User: The target is a T9SS type A sorting domain-containing protein from a Marinimicrobia bacterium.

Target sequence: MKSPPLPAKFKMHAAYPNPFNPTTTLSYTLPNKNNVTIRLLDLRGGILKTHRLGKQNVGRQLFKIDGRNLASGTYIAQVETAGSVLNQKITLLK

Starting antibody Fv: VH: DVQLQESGPSLVKPSQTLSLTCSVTGDSITNDGWSWIRKFPGNRLEYMGFVSRSGNTYYNPSLKSRISITRDTSKNQYYLDLNSVTTEDTATYYCANEALDYWGQGTLVTVSA VL: DIVLTQSPATLSVTPGNSVSLSCRASQSIDIFLHWYQQKSHESPRLLIKYASTLQSGIPSRFSGSGSGTDFTLSINSVETEDFGMYFCQQEDMEPLTFGGGTKLEIK

All structures and outcomes here are computed predictions, with no measured affinity behind them.

With each chain numbered sequentially, how does a candidate with heavy-chain Phe50Gln and light-chain Glu91Trp and Glu94Phe fare?

Advisor: Both light-chain glutamates form salt bridges with target Arg52, and Glu94 also lies along target Ile47 to Thr50. Heavy-chain Phe50 only grazes this patch. The candidate scores far below the starting design, which remains the current lead, and has no reliable binding pose. Removing the acids around the arginine is a plausible cause, though the swaps cannot be judged separately.

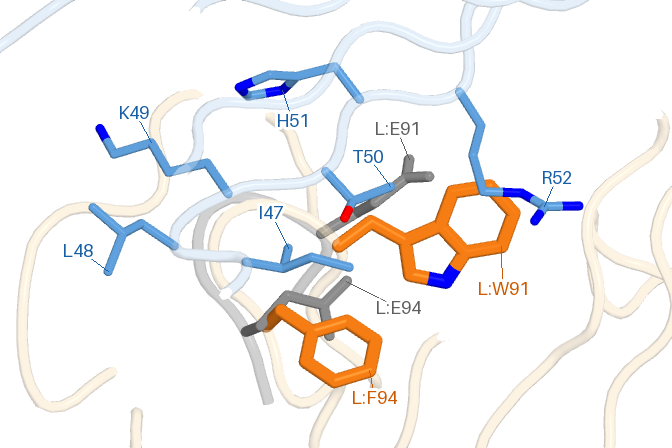
Light-chain Glu94Phe and Glu91Trp beside target Ile47 to Arg52, with old side chains gray, new ones orange and target residues blue. These views use one predicted model apiece and draw its polar contacts as dashes; the text counts only contacts that most of the models share.

User: What about light-chain Glu91Asn with Glu94Thr?

Advisor: Besides their salt bridges, Glu91 hydrogen-bonds to target His51 and the Arg52 backbone, and Glu94 to target Leu48 and Thr50. The predicted effect is strongly negative, and the antibody cannot be placed with confidence. These replacements are small and polar, so lost charge or reach is a likelier explanation than crowding.

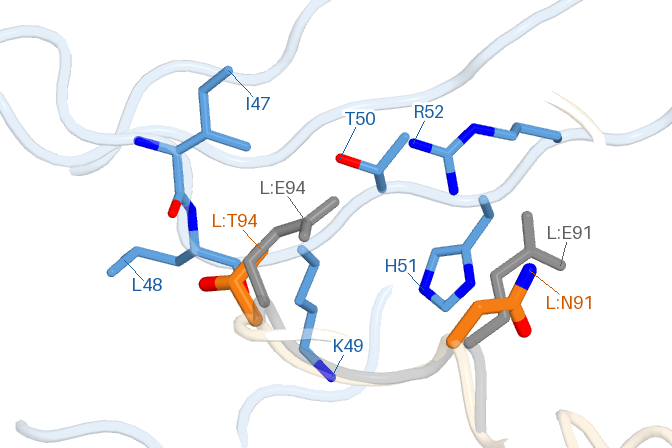
Light-chain Glu94Thr and Glu91Asn, overlaid on the earlier pose beside target Ile47 to Arg52.

User: And heavy-chain Glu98Gln alone?

Advisor: Glu98, in CDR-H3, forms salt bridges with target Arg39 and Arg52. This candidate is predicted to bind far more weakly, with no dependable pose. Glutamine is nearly the same size as glutamate but neutral, which suggests that the negative charge is what matters here.

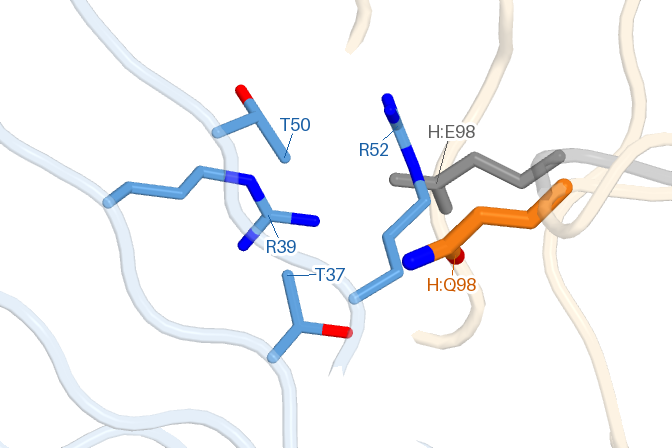
Heavy-chain Glu98Gln, overlaid on the earlier pose near target Arg39 and Arg52.

User: What happens with heavy-chain Arg53Lys and light-chain Glu94Thr?

Advisor: Heavy-chain Arg53 rests against the target loop at Ala82 and Gly83, while light-chain Glu94 follows the strand leading to target Arg52. The calculation heavily disfavors the pair and leaves its placement uncertain. Lysine preserves the positive charge, so suspicion falls on the lost glutamate, although neither swap is isolated.

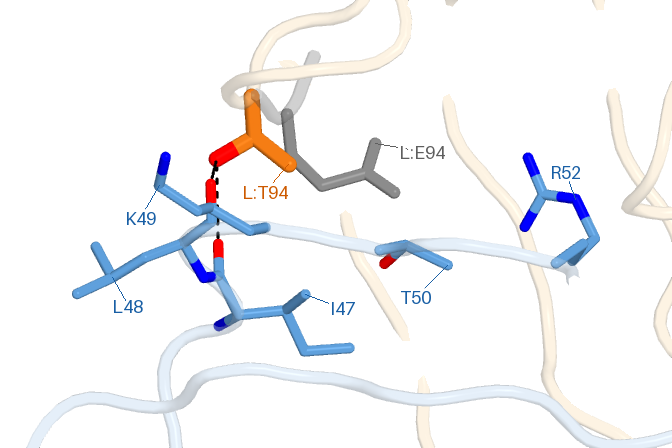
Light-chain Glu94Thr with target Ile47, Leu48, Lys49, Thr50 and Arg52.

User: How about heavy-chain Glu98Phe with light-chain Asp92Leu and Glu94Thr?

Advisor: Light-chain Asp92 pairs with target Lys49, and both glutamates pair with target Arg52. The candidate scores far below the current lead, and no convincing complex emerges. Stripping these acids probably leaves the target's basic patch short of partners.

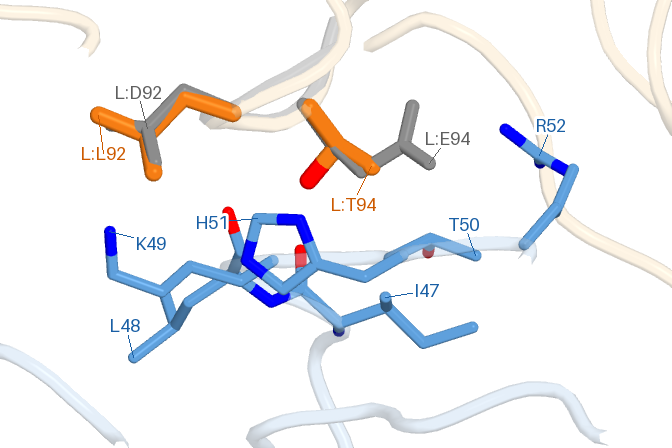
Light-chain Glu94Thr and Asp92Leu, overlaid on the earlier pose along target Ile47 to Arg52.

User: What does light-chain Met93Asp do?

Advisor: Met93 sits among the CDR-L3 acids and leans on target Leu48 and Lys49. The predicted effect is sharply negative. There is no trustworthy pose to inspect, but aspartate would remove a flexible, nonpolar contact and add charge between acidic neighbors. A basic target surface evidently does not suit an acid at every position.

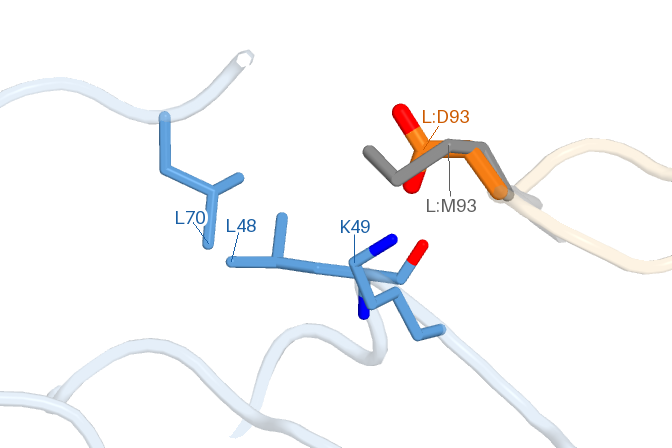
Light-chain Met93Asp, overlaid on the earlier pose near target Leu48, Lys49 and Leu70.

User: What about heavy-chain Glu98Asp with light-chain Ser28Phe and Phe32Trp?

Advisor: Heavy-chain Glu98 bridges target Arg39 and Arg52. In CDR-L1, Ser28 brushes target Asn69, and Phe32 lies against target His51 and Phe63. This candidate is predicted to bind more tightly and becomes the current lead.

Heavy-chain Asp98 gives up the bridge to target Arg39 but keeps the one to Arg52 and adds a backbone hydrogen bond there, while heavy-chain Ala99 loses its packing against that arginine. Light-chain Phe28 meets target Arg68 and hydrogen-bonds through its backbone to Asn69, and light-chain Trp32 additionally reaches target Leu53. Broader aromatic contact with the charge preserved may explain the gain, but the credit belongs to the set.

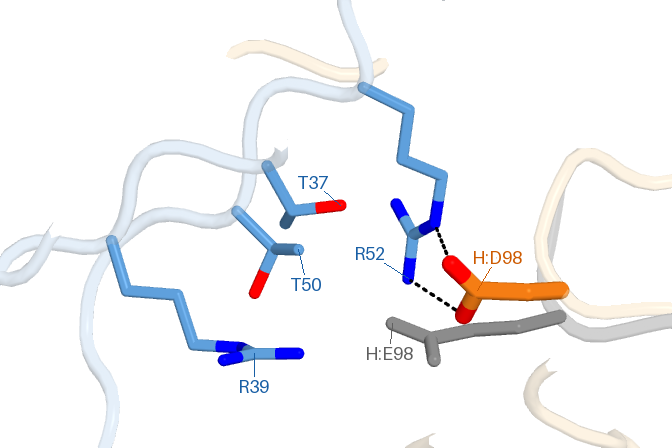
Heavy-chain Glu98Asp with target Thr37, Arg39, Thr50 and Arg52.

User: How do heavy-chain Phe50Pro and Tyr58Gly fare together?

Advisor: In CDR-H2, Tyr58 rests on target Ile47, and Phe50 skims target Arg39, Ile47, Thr50 and Arg52. The pair is strongly disfavored by the calculation. Both new residues hardly reach Ile47, heavy-chain Ser54 loses its hydrogen bonds to target Glu80, and heavy-chain Arg53 leaves target Ala82. Those wider losses suggest that proline and glycine disturb the loop's shape.

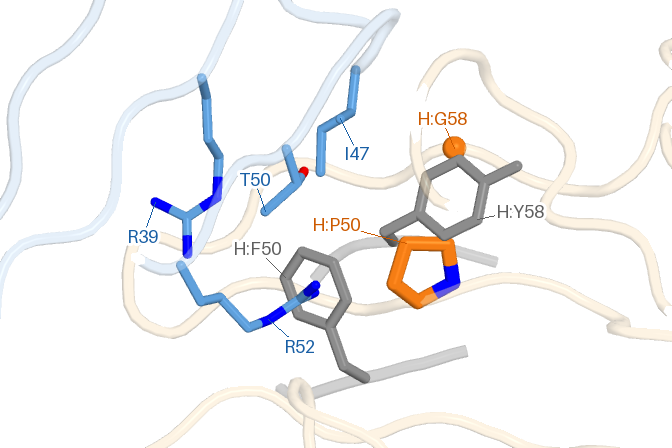
Heavy-chain Phe50Pro and Tyr58Gly with target Arg39, Ile47, Thr50 and Arg52.

User: And light-chain Asp30Ser?

Advisor: Asp30, in CDR-L1, has only a glancing contact with target Lys64. The candidate scores above the current lead and takes its place. Ser30 makes no lasting contact with the target, so the contacts do not explain the gain.

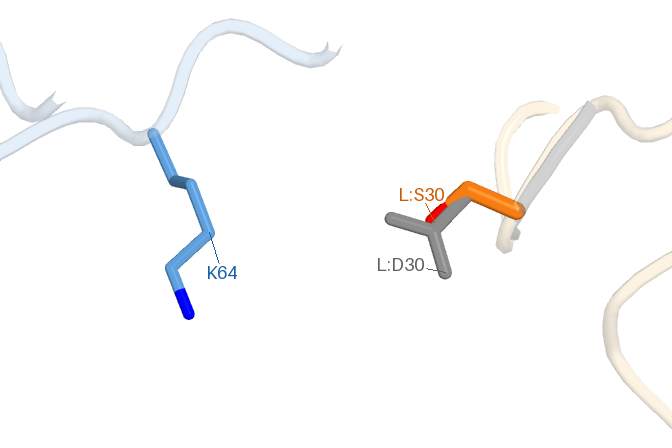
Light-chain Asp30Ser with target Lys64.

User: What is the effect of heavy-chain Tyr58Phe?

Advisor: Tyr58 lies against target Ile47. The predicted effect is negative, so tyrosine stays. Phenylalanine keeps that contact and lacks only the hydroxyl, which implies that the hydroxyl contributes, though the contacts show no partner for it.

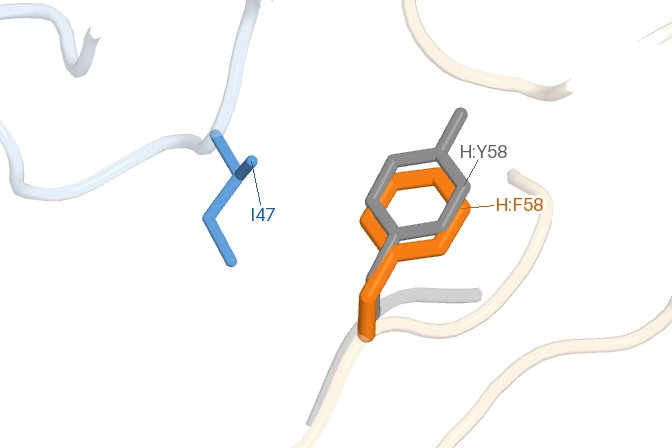
Heavy-chain Tyr58Phe beside target Ile47.

User: What about heavy-chain Phe50Leu with Tyr58His?

Advisor: Phe50 lightly touches the patch around target Ile47, where Tyr58 makes firmer contact. The candidate is predicted to bind more weakly than the current lead. Histidine still meets Ile47, while leucine only brushes target Arg52. The smaller side chains may fill this region less well, but either swap could be responsible.

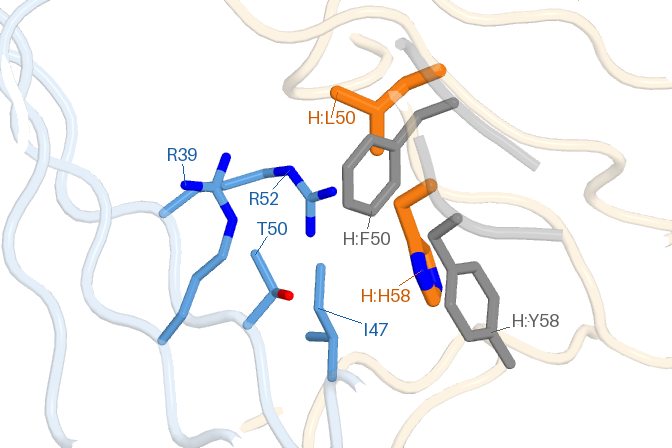
Heavy-chain Phe50Leu and Tyr58His with target Arg39, Ile47, Thr50 and Arg52.

User: How does heavy-chain Thr57Arg with light-chain Tyr50Arg do?

Advisor: Heavy-chain Thr57 grazes target Ile47, and light-chain Tyr50, in CDR-L2, hydrogen-bonds to the backbone of target Arg52. The calculation favors this candidate, making it the current lead. Each arginine repeats its predecessor's contact, so the contacts offer no clear reason. Added positive charge is apparently acceptable at these positions despite the basic patch nearby.

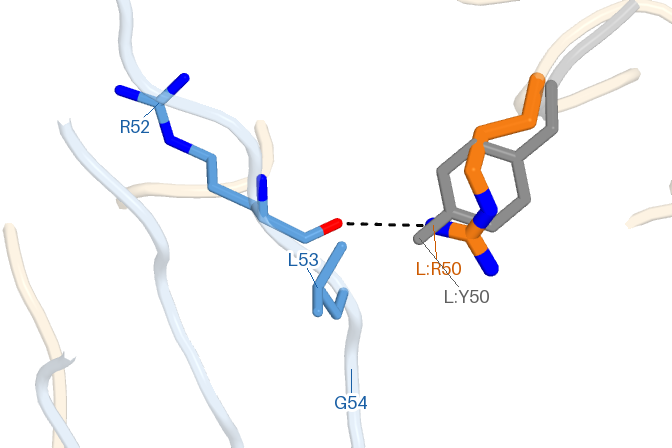
Light-chain Tyr50Arg with target Arg52, Leu53 and Gly54.

User: And heavy-chain Asp98Gln with light-chain Phe28Glu?

Advisor: Heavy-chain Asp98 pairs with target Arg52, and light-chain Phe28 contacts target Arg68 and Asn69. The result scores far below the current lead. The glutamine still touches Arg52 and gains a hydrogen bond to target Thr37, but the salt bridge is gone. The glutamate keeps the phenylalanine's contacts and adds a salt bridge to Arg68. Given the earlier result for glutamine alone, the lost heavy-chain charge is the likely cause, and a new bridge elsewhere does not appear to compensate.

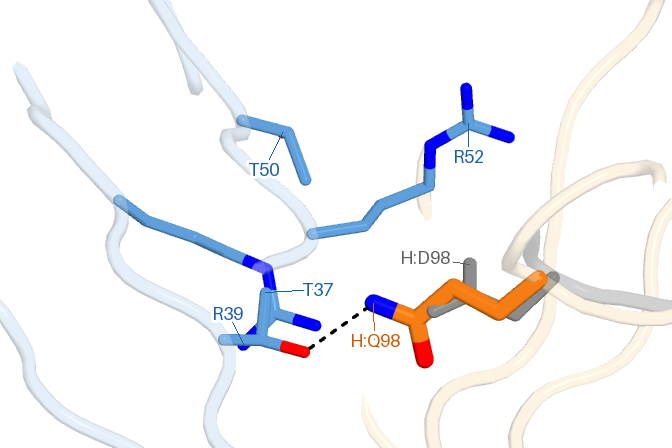
Heavy-chain Asp98Gln with target Thr37, Arg39, Thr50 and Arg52.

User: What comes of heavy-chain Phe50Trp and Ala99Tyr?

Advisor: In the current lead, Phe50 sits against target Ile47, and Ala99 just reaches target Arg52. The prediction is essentially unchanged, so neither swap is kept. Tryptophan contacts target Arg39, Ile47 and Thr50, while tyrosine meets target Asn35, Arg52 and Gly54, hydrogen-bonding to the glycine's backbone. There seems to be room for larger rings, but the extra contact brings no net benefit.

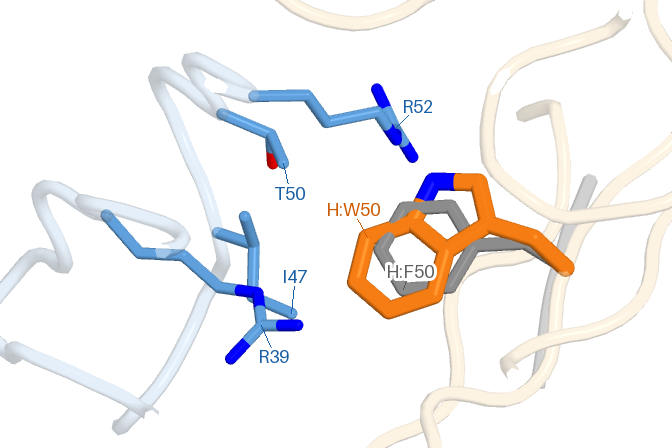
Heavy-chain Phe50Trp with target Arg39, Ile47, Thr50 and Arg52.

User: How about heavy-chain Ser54His with light-chain Trp32Tyr and Glu91Gln?

Advisor: Heavy-chain Ser54 hydrogen-bonds to target Glu80. Light-chain Trp32 covers target His51, Leu53 and Phe63, and light-chain Glu91 pairs with target Arg52. The predicted effect is negative by a wide margin.

The histidine trades the Glu80 hydrogen bonds for one to the backbone of target Thr81 and touches target Ser84 and Val85. The tyrosine misses Leu53, and the glutamine retains only its backbone hydrogen bond to His51. Light-chain Asp92 also loses its backbone hydrogen bond to target Lys49. The broken Arg52 pairing may matter most, but all the swaps could contribute.

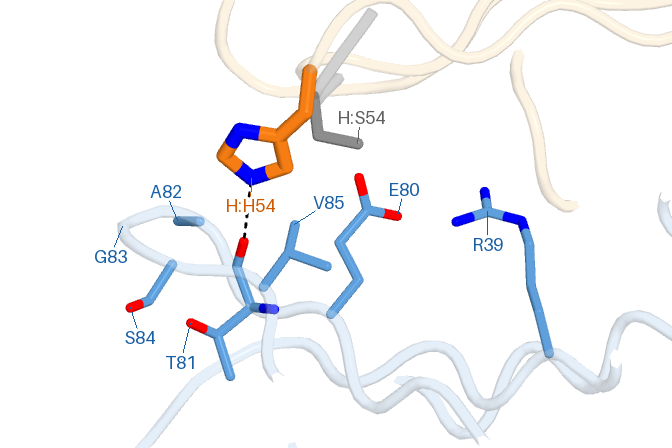
Heavy-chain Ser54His with target Arg39 and Glu80 to Val85.

User: What happens with heavy-chain Arg53Glu and light-chain Glu91Arg?

Advisor: Heavy-chain Arg53 leans on target Ala82 and Gly83, and light-chain Glu91 holds target Arg52 by both side chain and backbone. This candidate is predicted to bind much more weakly. The new arginine puts positive charge beside Arg52, and the antibody shifts. Heavy-chain Glu53 now meets target Asn35, and although new hydrogen bonds form elsewhere, heavy-chain Ser54 loses those to target Glu80 and heavy-chain Tyr58 comes off target Ile47. Repulsion plausibly drives the move, though the two charge reversals are not separated.

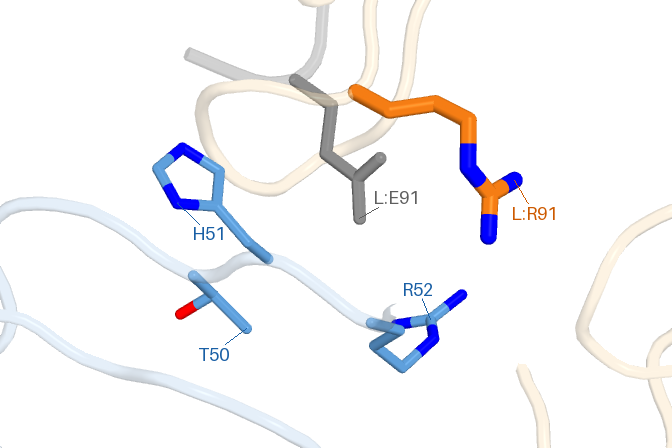
Light-chain Glu91Arg with target Thr50, His51 and Arg52.

User: And heavy-chain Tyr58Ile?

Advisor: Tyr58 supplies a ring against target Ile47. The swap scores far below the current lead and yields no reliable pose. Since phenylalanine costs less here, a flat aromatic side chain probably matters more than hydrophobicity alone.

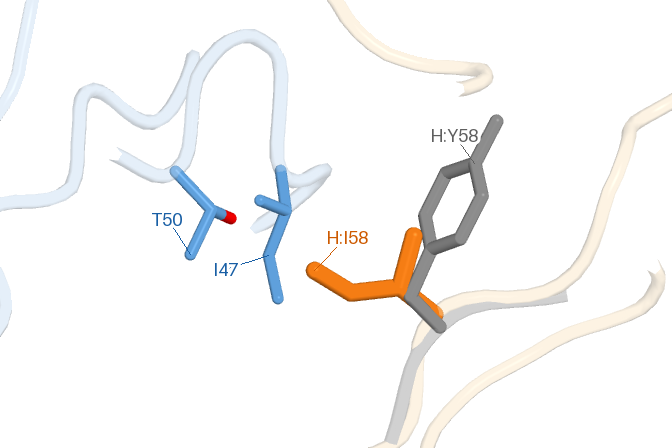
Heavy-chain Tyr58Ile, overlaid on the earlier pose near target Ile47 and Thr50.

User: What does heavy-chain Asp98Gly do?

Advisor: Asp98 engages target Arg52 through a salt bridge, a backbone hydrogen bond and close packing. Glycine is heavily disfavored by the calculation, and the complex cannot be modelled with confidence. It removes the charge and may loosen CDR-H3, in keeping with the poor showing of every candidate without an acid here.

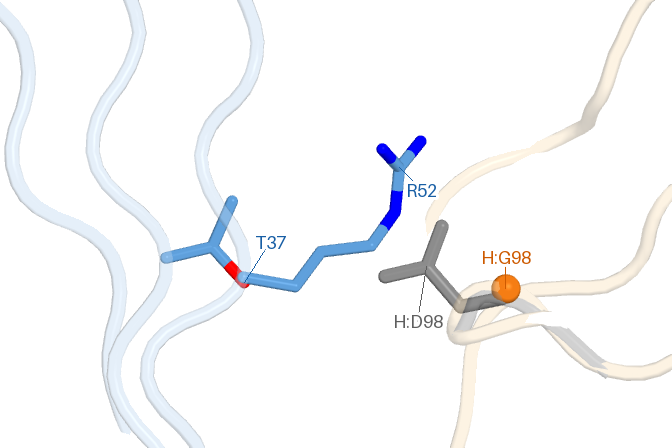
Heavy-chain Asp98Gly, overlaid on the earlier pose near target Thr37 and Arg52.

User: Which design comes out best overall?

Advisor: The current lead, which carries heavy-chain Thr57Arg and Glu98Asp and light-chain Ser28Phe, Asp30Ser, Phe32Trp and Tyr50Arg. It scores far above the starting design, and its interface is confidently predicted.

Final design: VH: DVQLQESGPSLVKPSQTLSLTCSVTGDSITNDGWSWIRKFPGNRLEYMGFVSRSGNRYYNPSLKSRISITRDTSKNQYYLDLNSVTTEDTATYYCANDALDYWGQGTLVTVSA VL: DIVLTQSPATLSVTPGNSVSLSCRASQFISIWLHWYQQKSHESPRLLIKRASTLQSGIPSRFSGSGSGTDFTLSINSVETEDFGMYFCQQEDMEPLTFGGGTKLEIK

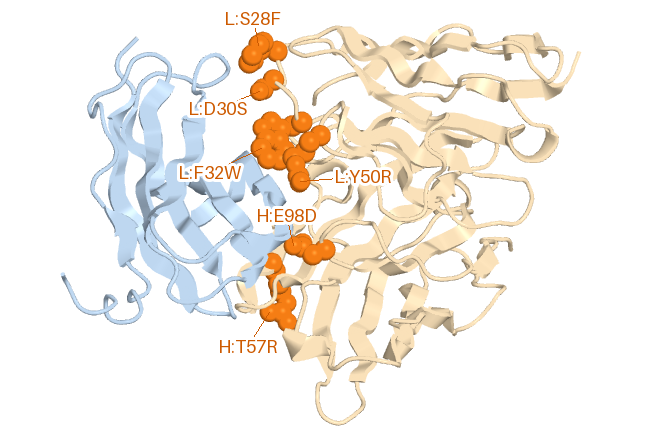
The whole final complex, with the target pale blue, the binder pale orange and side chains that differ from the start as orange spheres.

User: What does this target want from a binder?

Advisor: Above all, the predictions favor well-placed acids facing its basic strand. Heavy-chain Asp98 and light-chain Glu91 pair with target Arg52, light-chain Asp92 pairs with target Lys49, and light-chain Glu94 hydrogen-bonds to target Leu48 and Thr50. The case is clearest at heavy-chain position 98, since the light-chain acids in this group change only alongside other swaps.

Around them, the predictions favor tyrosine at heavy-chain position 58 against target Ile47, and methionine over aspartate at light-chain position 93, against target Lys49 and Leu70. The best design also sets large aromatics, light-chain Phe28 and Trp32, against target Arg68 and the His51, Leu53 and Phe63 patch, and keeps the small heavy-chain Ser54 bonded to target Glu80. Light-chain Ser30 and the pair of heavy-chain Arg57 and light-chain Arg50 are favored for reasons the contacts leave open.

The calculation disfavors candidates that neutralize or reverse the acids near target Arg52, remove the ring at heavy-chain position 58, or replace the CDR-H2 aromatics with proline and glycine. Extra contact alone does not guarantee tighter predicted binding.